# Nanobody design against an archaeal JAB domain-containing protein

Target sequence: MWKIEKKLFLEILNTTKQLYPKEFLCFLGGNKQKQEITEFVFIPNKSNENSVYFQEQDIPFDENIIGTIHSHPSYSNLYPSKADKKIFQKYFINIIISFPFGENDYKAYNQKSEEINIQFI

Starting nanobody (VHH), numbered sequentially rather than by an antibody scheme: EVQLVESGGGLVQPGGSLRLSCAASDYTYGFPVMGWYRQAPGKGREFVAAIKLSGSTDYADSVKGRFTISRDNSKNTVYLQMNSLRAEDTAVYYCAAKNSYSGPYKYWGQGTQVTVSS

Here is the predicted structure of the unmutated complex.
């Protein structure tokens, strides 16, 4: 079962509230073998022409990237789009959070876009 | 290319105030952490204050109660309000940013001089 410190998860929820109503996407850093999420890694963007779409080469590869997290600004919209599912295939764990970004306003998915549980530690 | 541009430095008397600004360019979401470091002549660079994208702040003990860091995410700008300035606050102040919460600061400005003298 994937694990994340509660303090770290609350930090990203608060970050998302500050960016609302903008959707955001960042990466999860951690340890695949221990199934630990230990860091959020943000992607710098050089221009408005470089919107949120990116390839694997755009990901910082000096980090242990194991997953993704992104927000949906709609109330209780915790389900992946077709585009989300395509991204999820590339990562071990994928988290969607949605408005109002409370502690229970999330769902986690594996590479097959199947819902999985996370343990808060 | 990411650039951090500081402004607002200058000469001020002890007990006075200054407000530093740092504008960041060329990124989508803002940096998860932005902050200020300072370097006095002949000394190492020291931490002053940091602010997370969430709004959480951290301060060096030497500036707590006198300095306030804030940010305007719509302008990608961080501010340092410096009150009750002392001679020992004289330094070049550098804006810094990082792309993760726990990683190293990767981006640095060129610095702005703050001089506190009678």
């Amino acid at each position: 079962m994937w694990k994340i410190e509660k303090k770290l998860f609350l930090e990203i929820l608060n970050t998302t509230k500050q960016l609302y109503p903008k959707e955001f996407l960042c990466f999860l850093g951690g340890n695949k073998q221990k199934q630990e999420i230990t860091e959020f890694v943000f992607i710098p963007n050089k221009s408005n022409e470089n919107s949120v779409y990116f390839q694997e080469q755009d990901i910082p590869f000096d980090e242990n990237i194991i997953g993704t997290i992104h927000s949906h600004p709609s109330y209780s919209n915790l389900y992946p789009s077709k585009a989300d599912k395509k991204i999820f295939q590339k990562y071990f764990i994928n988290i969607i959070i949605s408005f109002p970004f409370g502690e229970n306003d999330y769902k986690a998915y594996n590479q097959k876009s199947e819902e999985i549980n996370i343990q808060f530690i | 290319e990411v650039q951090l541009v500081e402004s607002g430095g200058g000469l001020v008397q002890p007990g006075g105030s200054l407000r530093l600004s740092c504008a960041a360019s060329d990124y989508t979401y803002g940096f998860p952490v932005m902050g200020w470091y300072r370097q006095a002549p002949g000394k190492g660079r020291e931490f002053v204050a940091a602010i997370k994208l969430s709004g959480s702040t951290d301060y060096a003990d030497s500036v707590k109660g006198r300095f306030t860091i804030s940010r305007d995410n719509s302008k990608n700008t961080v501010y340092l309000q410096m009150n009750s300035l002392r001679a020992e606050d004289t330094a070049v102040y550098y804006c810094a940013a990082k792309n993760s919460y726990s990683g190293p600061y990767k981006y640095w400005g060129q610095g702005t001089q703050v001089t506190v003298s009678s």

All structures and binding effects described here are computed predictions, and none has been measured.

## Trial 1: L53F

L53F, in CDR2, is predicted to be advantageous and becomes the template. The starting nanobody cannot be placed reliably on the target, whereas the variant rests Phe53 against the target's helical Glu11, Ile12 and Thr15 and its loop residue Phe42. A broad aromatic ring probably covers this partly nonpolar patch better than leucine does.

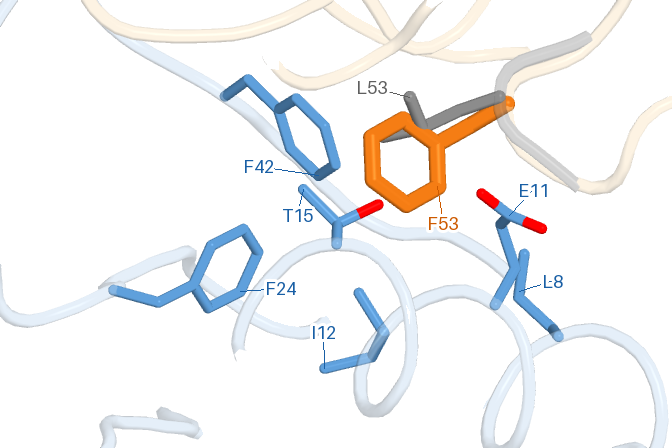
L53F near target Glu11, Ile12, Thr15 and Phe42, with the old binder laid onto the new pose; the old side chain is gray, the new one orange and the target's residues blue. Here and below, any dashes link polar atoms that lie close in one sampled model; the text goes by what most predictions agree on, which may be fewer bonds.

## Trial 2: F53G

F53G ranks far worse than the template. Glycine removes the ring that lay between the target's helix and Phe42, and the nanobody no longer has a dependable placement. This supports reading Phe53 as an anchor, and it stays.

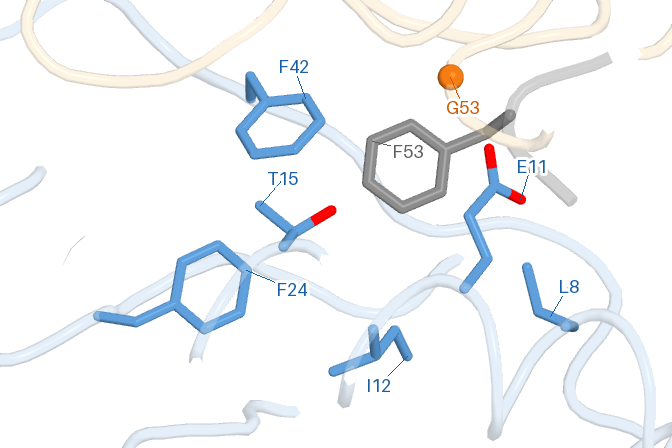
F53G with target Glu11, Ile12, Thr15 and Phe42.

## Trial 3: P32A/G103Y

P32A/G103Y scores above the template, and both mutations are carried forward. In CDR1, Ala32 lies against target Phe42 as proline did. In CDR3, Gly103 only grazed target Glu63, while Tyr103 meets the target's Val41, Pro60 and Asp62 and hydrogen-bonds to Asp62. Tyrosine suits such a mixed surface, offering a ring to the nonpolar residues and a hydroxyl to the acid.

The nanobody also settles into a different position. Its Thr28 and Tyr29 gain main-chain hydrogen bonds with target Asn45, and Thr28 bonds to the backbone of target Ser47. Along the target's helix, the binder's Phe53 leaves Glu11 and Ile12, and its framework Asn73 loses a bond to Glu11. Neither mutation is tested alone, so the gain belongs to the pair.

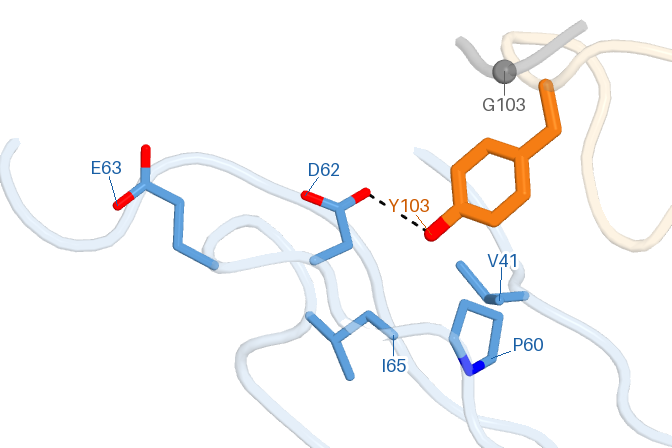
G103Y with target Val41, Pro60, Asp62 and Glu63.

## Trial 4: F31V

F31V, in CDR1, is expected to hurt, so the template keeps Phe31. Both phenylalanine and valine only brush target Phe42, but the binder's Tyr107 loses its contact with target Pro44. The larger ring may support the neighboring binder loops, an indirect role that its own contacts cannot confirm.

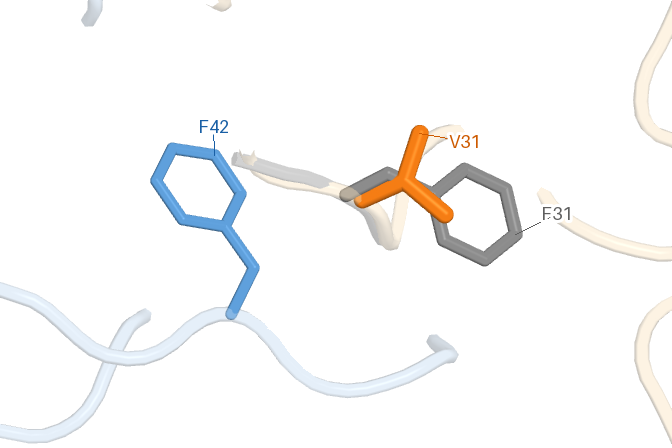
F31V beside target Phe42.

## Trial 5: Y29Q/F53W

With Y29Q/F53W the modelled interaction gets weaker, and neither mutation is kept. The binder's Tyr29 lies against target Leu19, Phe24, Phe42 and Asn45, hydrogen-bonds to the backbone of Leu25, and bonds to Asn45 through its own main chain. Gln29 retains the Leu25 bond and still touches Phe24 and Asn45, but gives up Leu19, Phe42 and the bonds to Asn45.

Trp53 keeps phenylalanine's contacts with target Thr15 and Phe42 and adds a hydrogen bond to Thr15, while the binder's Asn73 loses its bond to target Gln18. Reduced nonpolar contact at position 29 is a plausible cause, though tryptophan may share the responsibility.

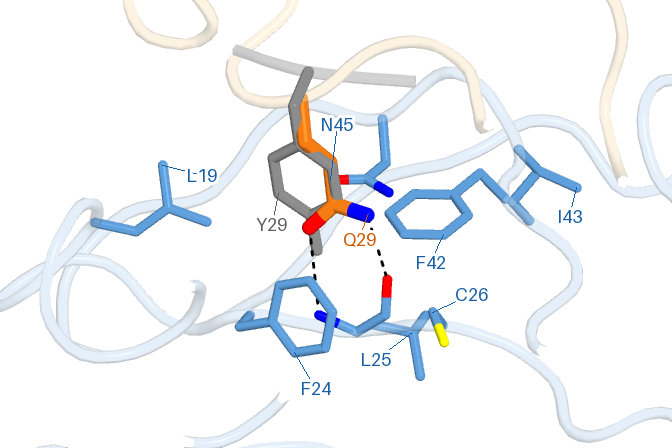
Y29Q among target Leu19, Phe24, Leu25, Phe42 and Asn45.

## Trial 6: Y29H

Y29H scores far below the template and is dropped. The extensive CDR1 contacts of Tyr29 give way to a complex with no trustworthy arrangement. Histidine is aromatic, but shorter and more polar, so it may be unable both to cover the target's Leu19, Phe24 and Phe42 and to reach the Leu25 backbone, as even glutamine could.

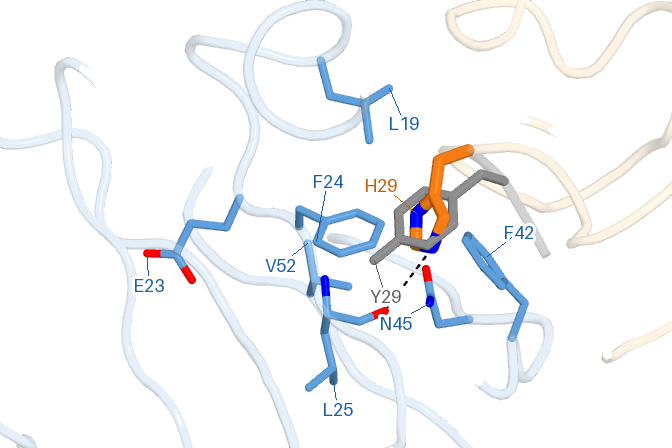
Y29H among target Leu19, Phe24, Leu25, Phe42 and Asn45.

## Trial 7: N99A

N99A, in CDR3, is predicted to be severely damaging and is set aside. Asn99 hydrogen-bonds to the backbone of target Phe42 through both its main chain and its side chain, and alanine keeps only the main-chain link.

The binder's CDR1 contacts change too. Tyr27 trades target Asn45 for Ile43, Thr28 leaves target Lys46 but gains a bond to Asn45, and Tyr29 touches target Val52 while losing its backbone pairing with Asn45. The asparagine amide may therefore help align the wider interface.

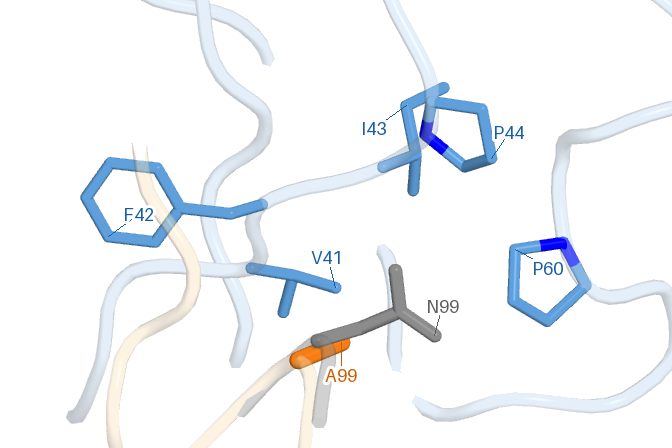
N99A beside target Val41, Phe42, Ile43 and Pro44.

## Trial 8: K52R

K52R is predicted to be tolerated, ranking about level with the template. Neither lysine nor arginine at this CDR2 position makes a lasting contact with the target, and the positive charge is preserved, which probably explains the indifference. Lys52 stays.

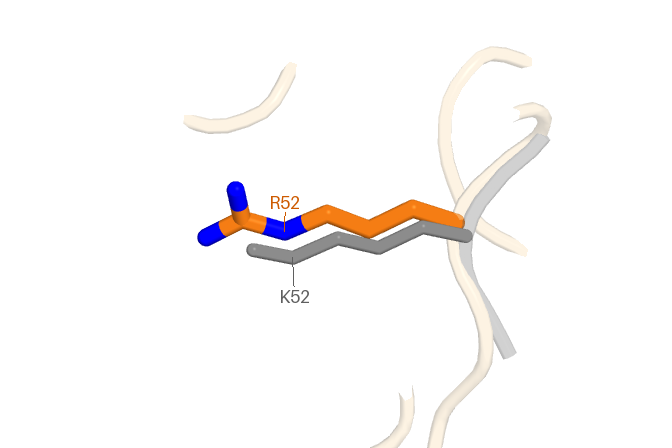
K52R, with no target residue near enough to be drawn.

## Trial 9: F53Y/N99D

F53Y/N99D ranks far worse, leaving the template unchanged. Phe53 had rested on target Thr15 and Phe42, and Asn99 had bonded to the Phe42 backbone, but the variant has no reliable docking position. Tyrosine brings a hydroxyl to a partly nonpolar patch, while aspartate replaces an amide that can donate hydrogen bonds with a charged group that cannot. Either change could be responsible.

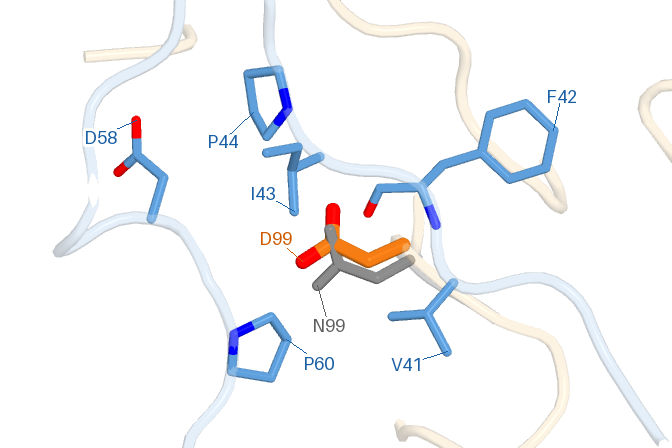
N99D near target Val41, Phe42, Ile43 and Pro44, with the variant laid onto the earlier design's pose.

## Trial 10: F53G

F53G, now made on the template containing Ala32 and Tyr103, again scores far below it and is discarded. This time the nanobody can be placed, but Gly53 only skims target Thr15 and loses Phe42. The binder's Tyr29 picks up Thr15 while giving up its side-chain contact with target Asn45 and its bond to the Leu25 backbone. The added CDR3 contacts apparently cannot stand in for the ring at position 53.

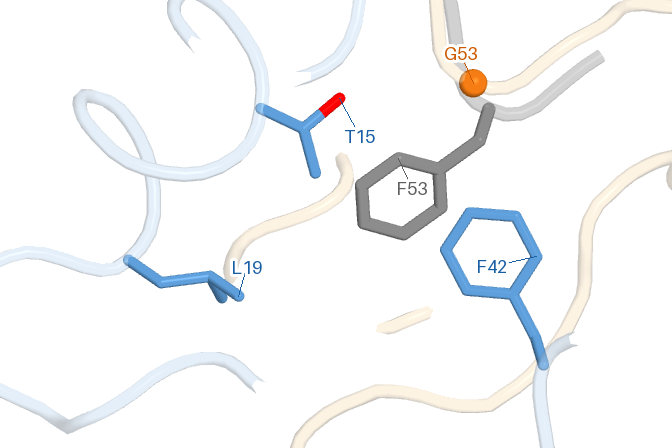
F53G with target Thr15, Leu19 and Phe42.

## Trial 11: Y27K

Y27K is expected to hurt badly, so Tyr27 remains. This CDR1 tyrosine lies against the target's loop residues Pro44 and Asn45, and with lysine the binding geometry becomes uncertain. A flexible, charged chain probably replaces the flat ring poorly, and the target's nearby Lys22 and Lys46 may also repel it.

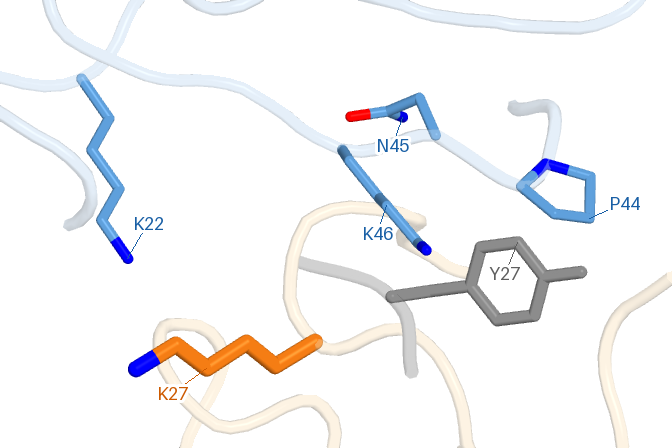
Y27K near target Lys22, Pro44, Asn45 and Lys46, with the variant laid onto the earlier design's pose.

## Trial 12: N99S/Y107H

The modelled interaction gets much weaker with N99S/Y107H, and both CDR3 mutations are dropped. In the template, Asn99 bonds to the backbone of target Phe42 and Tyr107 leans on target Pro44; the variant yields no credible placement. Serine may be too short to replace the amide, in keeping with N99A, and histidine offers proline a smaller ring. Their separate effects are unknown.

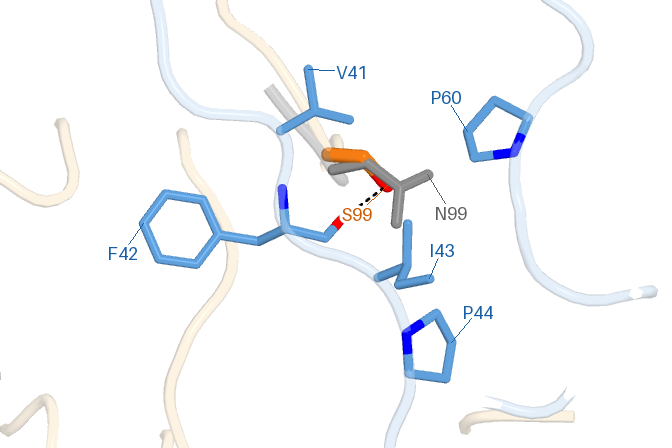
N99S beside target Val41, Phe42, Ile43 and Pro44.

## Trial 13: T28R

T28R, in CDR1, ranks far worse and is not adopted. Thr28 pairs its backbone with target Asn45, touches Lys46 and hydrogen-bonds to the backbone of Ser47. Arg28 keeps only a glancing contact with Ser47, and the nanobody moves: its Tyr27 loses contact with target Asn45, and its Tyr29 loses its main-chain bonds to that residue. A short hydroxyl-bearing side chain seems to let these backbones approach closely in a way that long arginine does not.

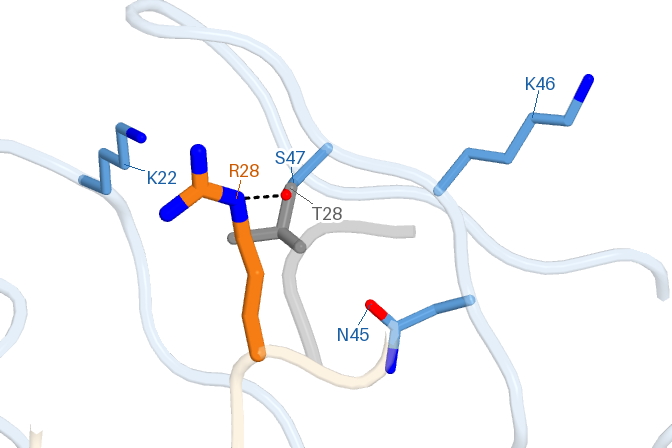
T28R with target Lys22, Asn45, Lys46 and Ser47.

## Trial 14: F31Q

F31Q is predicted to be highly damaging, and Phe31 is retained. Although the original ring has only marginal contact with target Phe42, glutamine leaves the complex without a well-defined arrangement. Direct contacts do not explain this. Together with F31V, it suggests that a large hydrophobic side chain here helps shape CDR1.

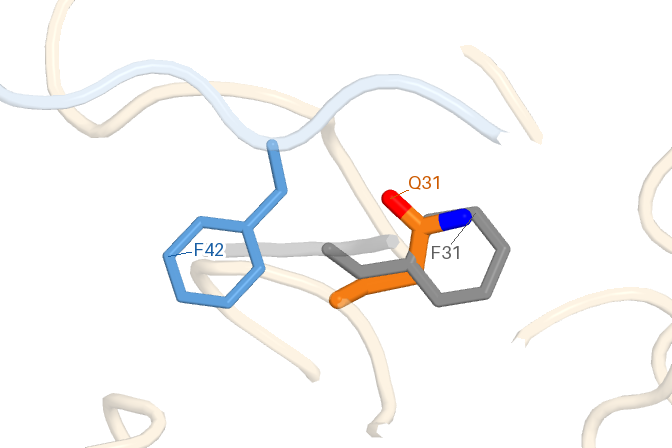
F31Q beside target Phe42.

## Trial 15: T28E

T28E scores far below the template and goes no further. Where Thr28 engaged target Asn45, Lys46 and Ser47, glutamate gives no dependable complex, despite a charge that could complement Lys46. Since long side chains of either charge fare poorly, threonine's compact shape and its bond to the target backbone probably matter more than electrostatics.

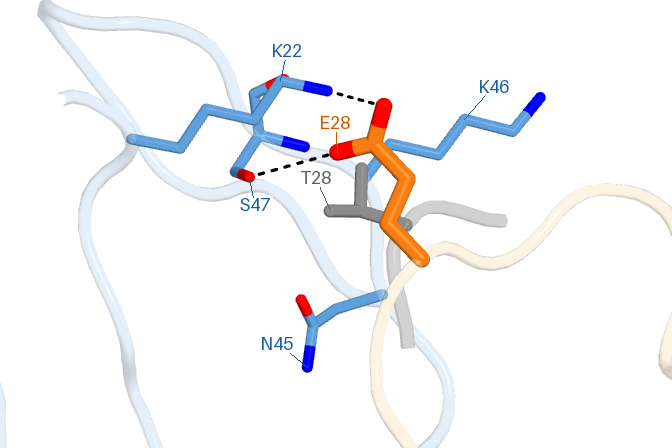
T28E with target Lys22, Asn45, Lys46 and Ser47.

## Trial 16: S54N

S54N, in CDR2, is expected to help and joins the template. Ser54 only just reached target Glu11, whereas Asn54 lies against it and forms a hydrogen bond. The longer amide is a suitable donor for this acidic helix residue. Next door, the binder's Phe53 regains target Glu11 and Ile12 and adds Phe40, so the benefit may come from both the new bond and a better-seated ring.

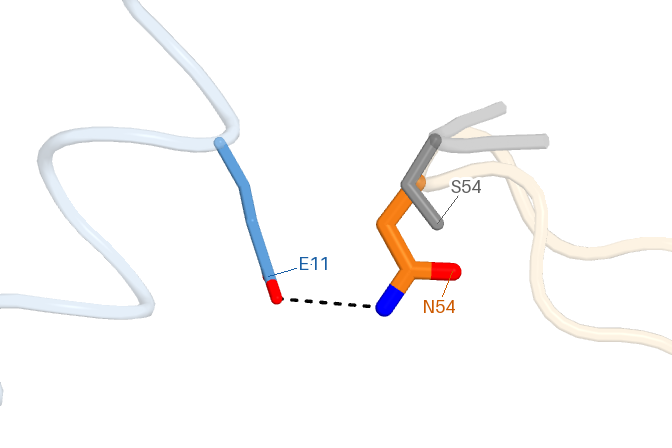
S54N beside target Glu11.

## Trial 17: F53Y/N99D

F53Y/N99D, repeated with Asn54 present, again ranks far worse and is left out. The template has Phe53 against target Glu11, Ile12, Phe40 and Phe42, and Asn99 bonded to the Phe42 backbone, while the variant cannot be positioned with any certainty. Asn54 does not offset what may be a poorly accommodated hydroxyl, a lost hydrogen-bond donor, or both.

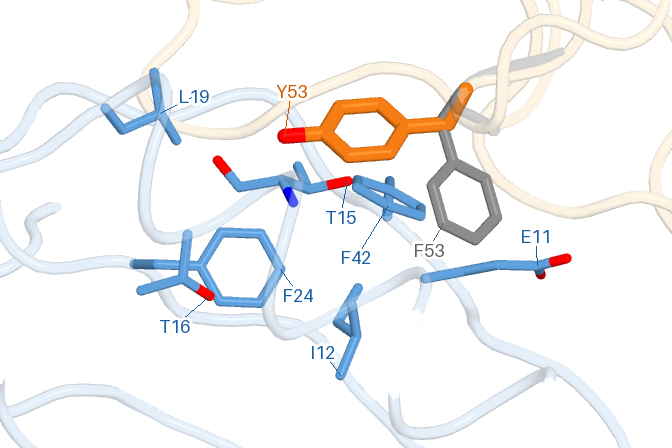
F53Y near target Glu11, Ile12, Thr15 and Phe42, with the variant laid onto the earlier design's pose.

## Trial 18: N99Y

With N99Y the modelled interaction gets far weaker, so Asn99 stays. Tyr99 keeps the main-chain bond with target Phe42, reaches Ile43, Pro44 and Pro60, and hydrogen-bonds to the backbone of Asp58. However, the side-chain bond to Phe42 disappears, the binder's Phe53 loses target Ile12, and its Asn73 loses the bond to target Gln18. Alanine and tyrosine both lack the amide, which suggests that its specific bond is worth more than added contact area.

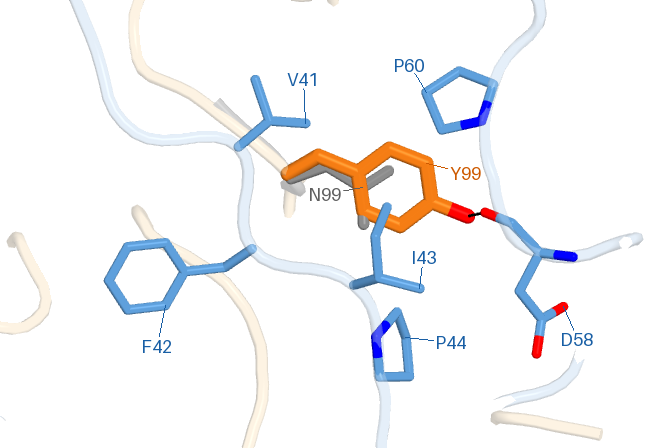
N99Y with target Phe42, Ile43, Pro44, Asp58 and Pro60.

## Trial 19: Y27T

Y27T is predicted to do substantial damage and is not kept. Thr27 hydrogen-bonds to the backbone of target Asn45 but lacks tyrosine's broad contact with Pro44 and Asn45. The binder's Tyr29 also loses its main-chain bonds to Asn45, and its Phe53 leaves target Glu11. As with lysine, the likely problem is the missing ring, which may hold CDR1 against this target loop.

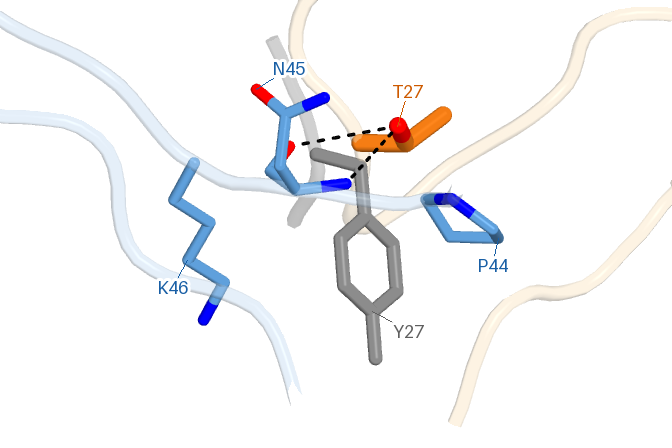
Y27T with target Pro44, Asn45 and Lys46.

## The resulting design

The best design is the template from trial 16, carrying P32A/L53F/S54N/G103Y. It ranks far better than the starting nanobody, and its predicted interface has moderate confidence.

Final sequence: EVQLVESGGGLVQPGGSLRLSCAASDYTYGFAVMGWYRQAPGKGREFVAAIKFNGSTDYADSVKGRFTISRDNSKNTVYLQMNSLRAEDTAVYYCAAKNSYSYPYKYWGQGTQVTVSS

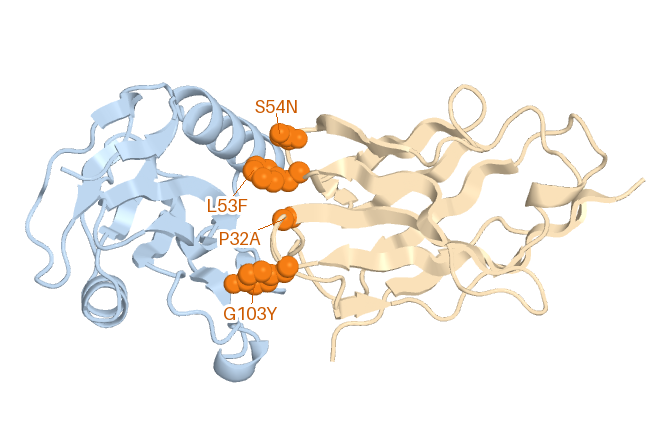
The whole final complex, with the target pale blue, the binder pale orange and the side chains that differ from the start as orange spheres.

## What this target wants from a binder

The predictions favor a binder that surrounds target Phe42 with nonpolar groups and hydrogen-bonds to the exposed backbone nearby. In CDR1, that means Tyr27 against target Pro44 and Asn45, compact Thr28 bonding to Asn45 and Ser47, and Tyr29 spanning Leu19, Phe24 and Phe42 while reaching the Leu25 backbone. The binder's Phe31 is preferred despite its scant contact.

In CDR2, they favor Phe53 between the target's helix and Phe42, with the amide of Asn54 meeting target Glu11. In CDR3, they favor Asn99 at the Phe42 backbone and Tyr103 against target Val41, Pro60 and Asp62, although Tyr103 is only tested together with Ala32. Further contacts, not probed individually, come from the binder's Ser100 and Ser102 at target Glu39, its Val2 and Tyr107 at Pro44, and its Asn73 at Gln18.

The predictions argue against removing the ring at binder position 53, replacing the aromatics at 27, 29 or 31 with smaller or more polar residues, putting long charged side chains at 28, or giving up the amide at 99. A new contact is a poor trade in these models when it displaces the established ones around the target's Phe42 and Asn45.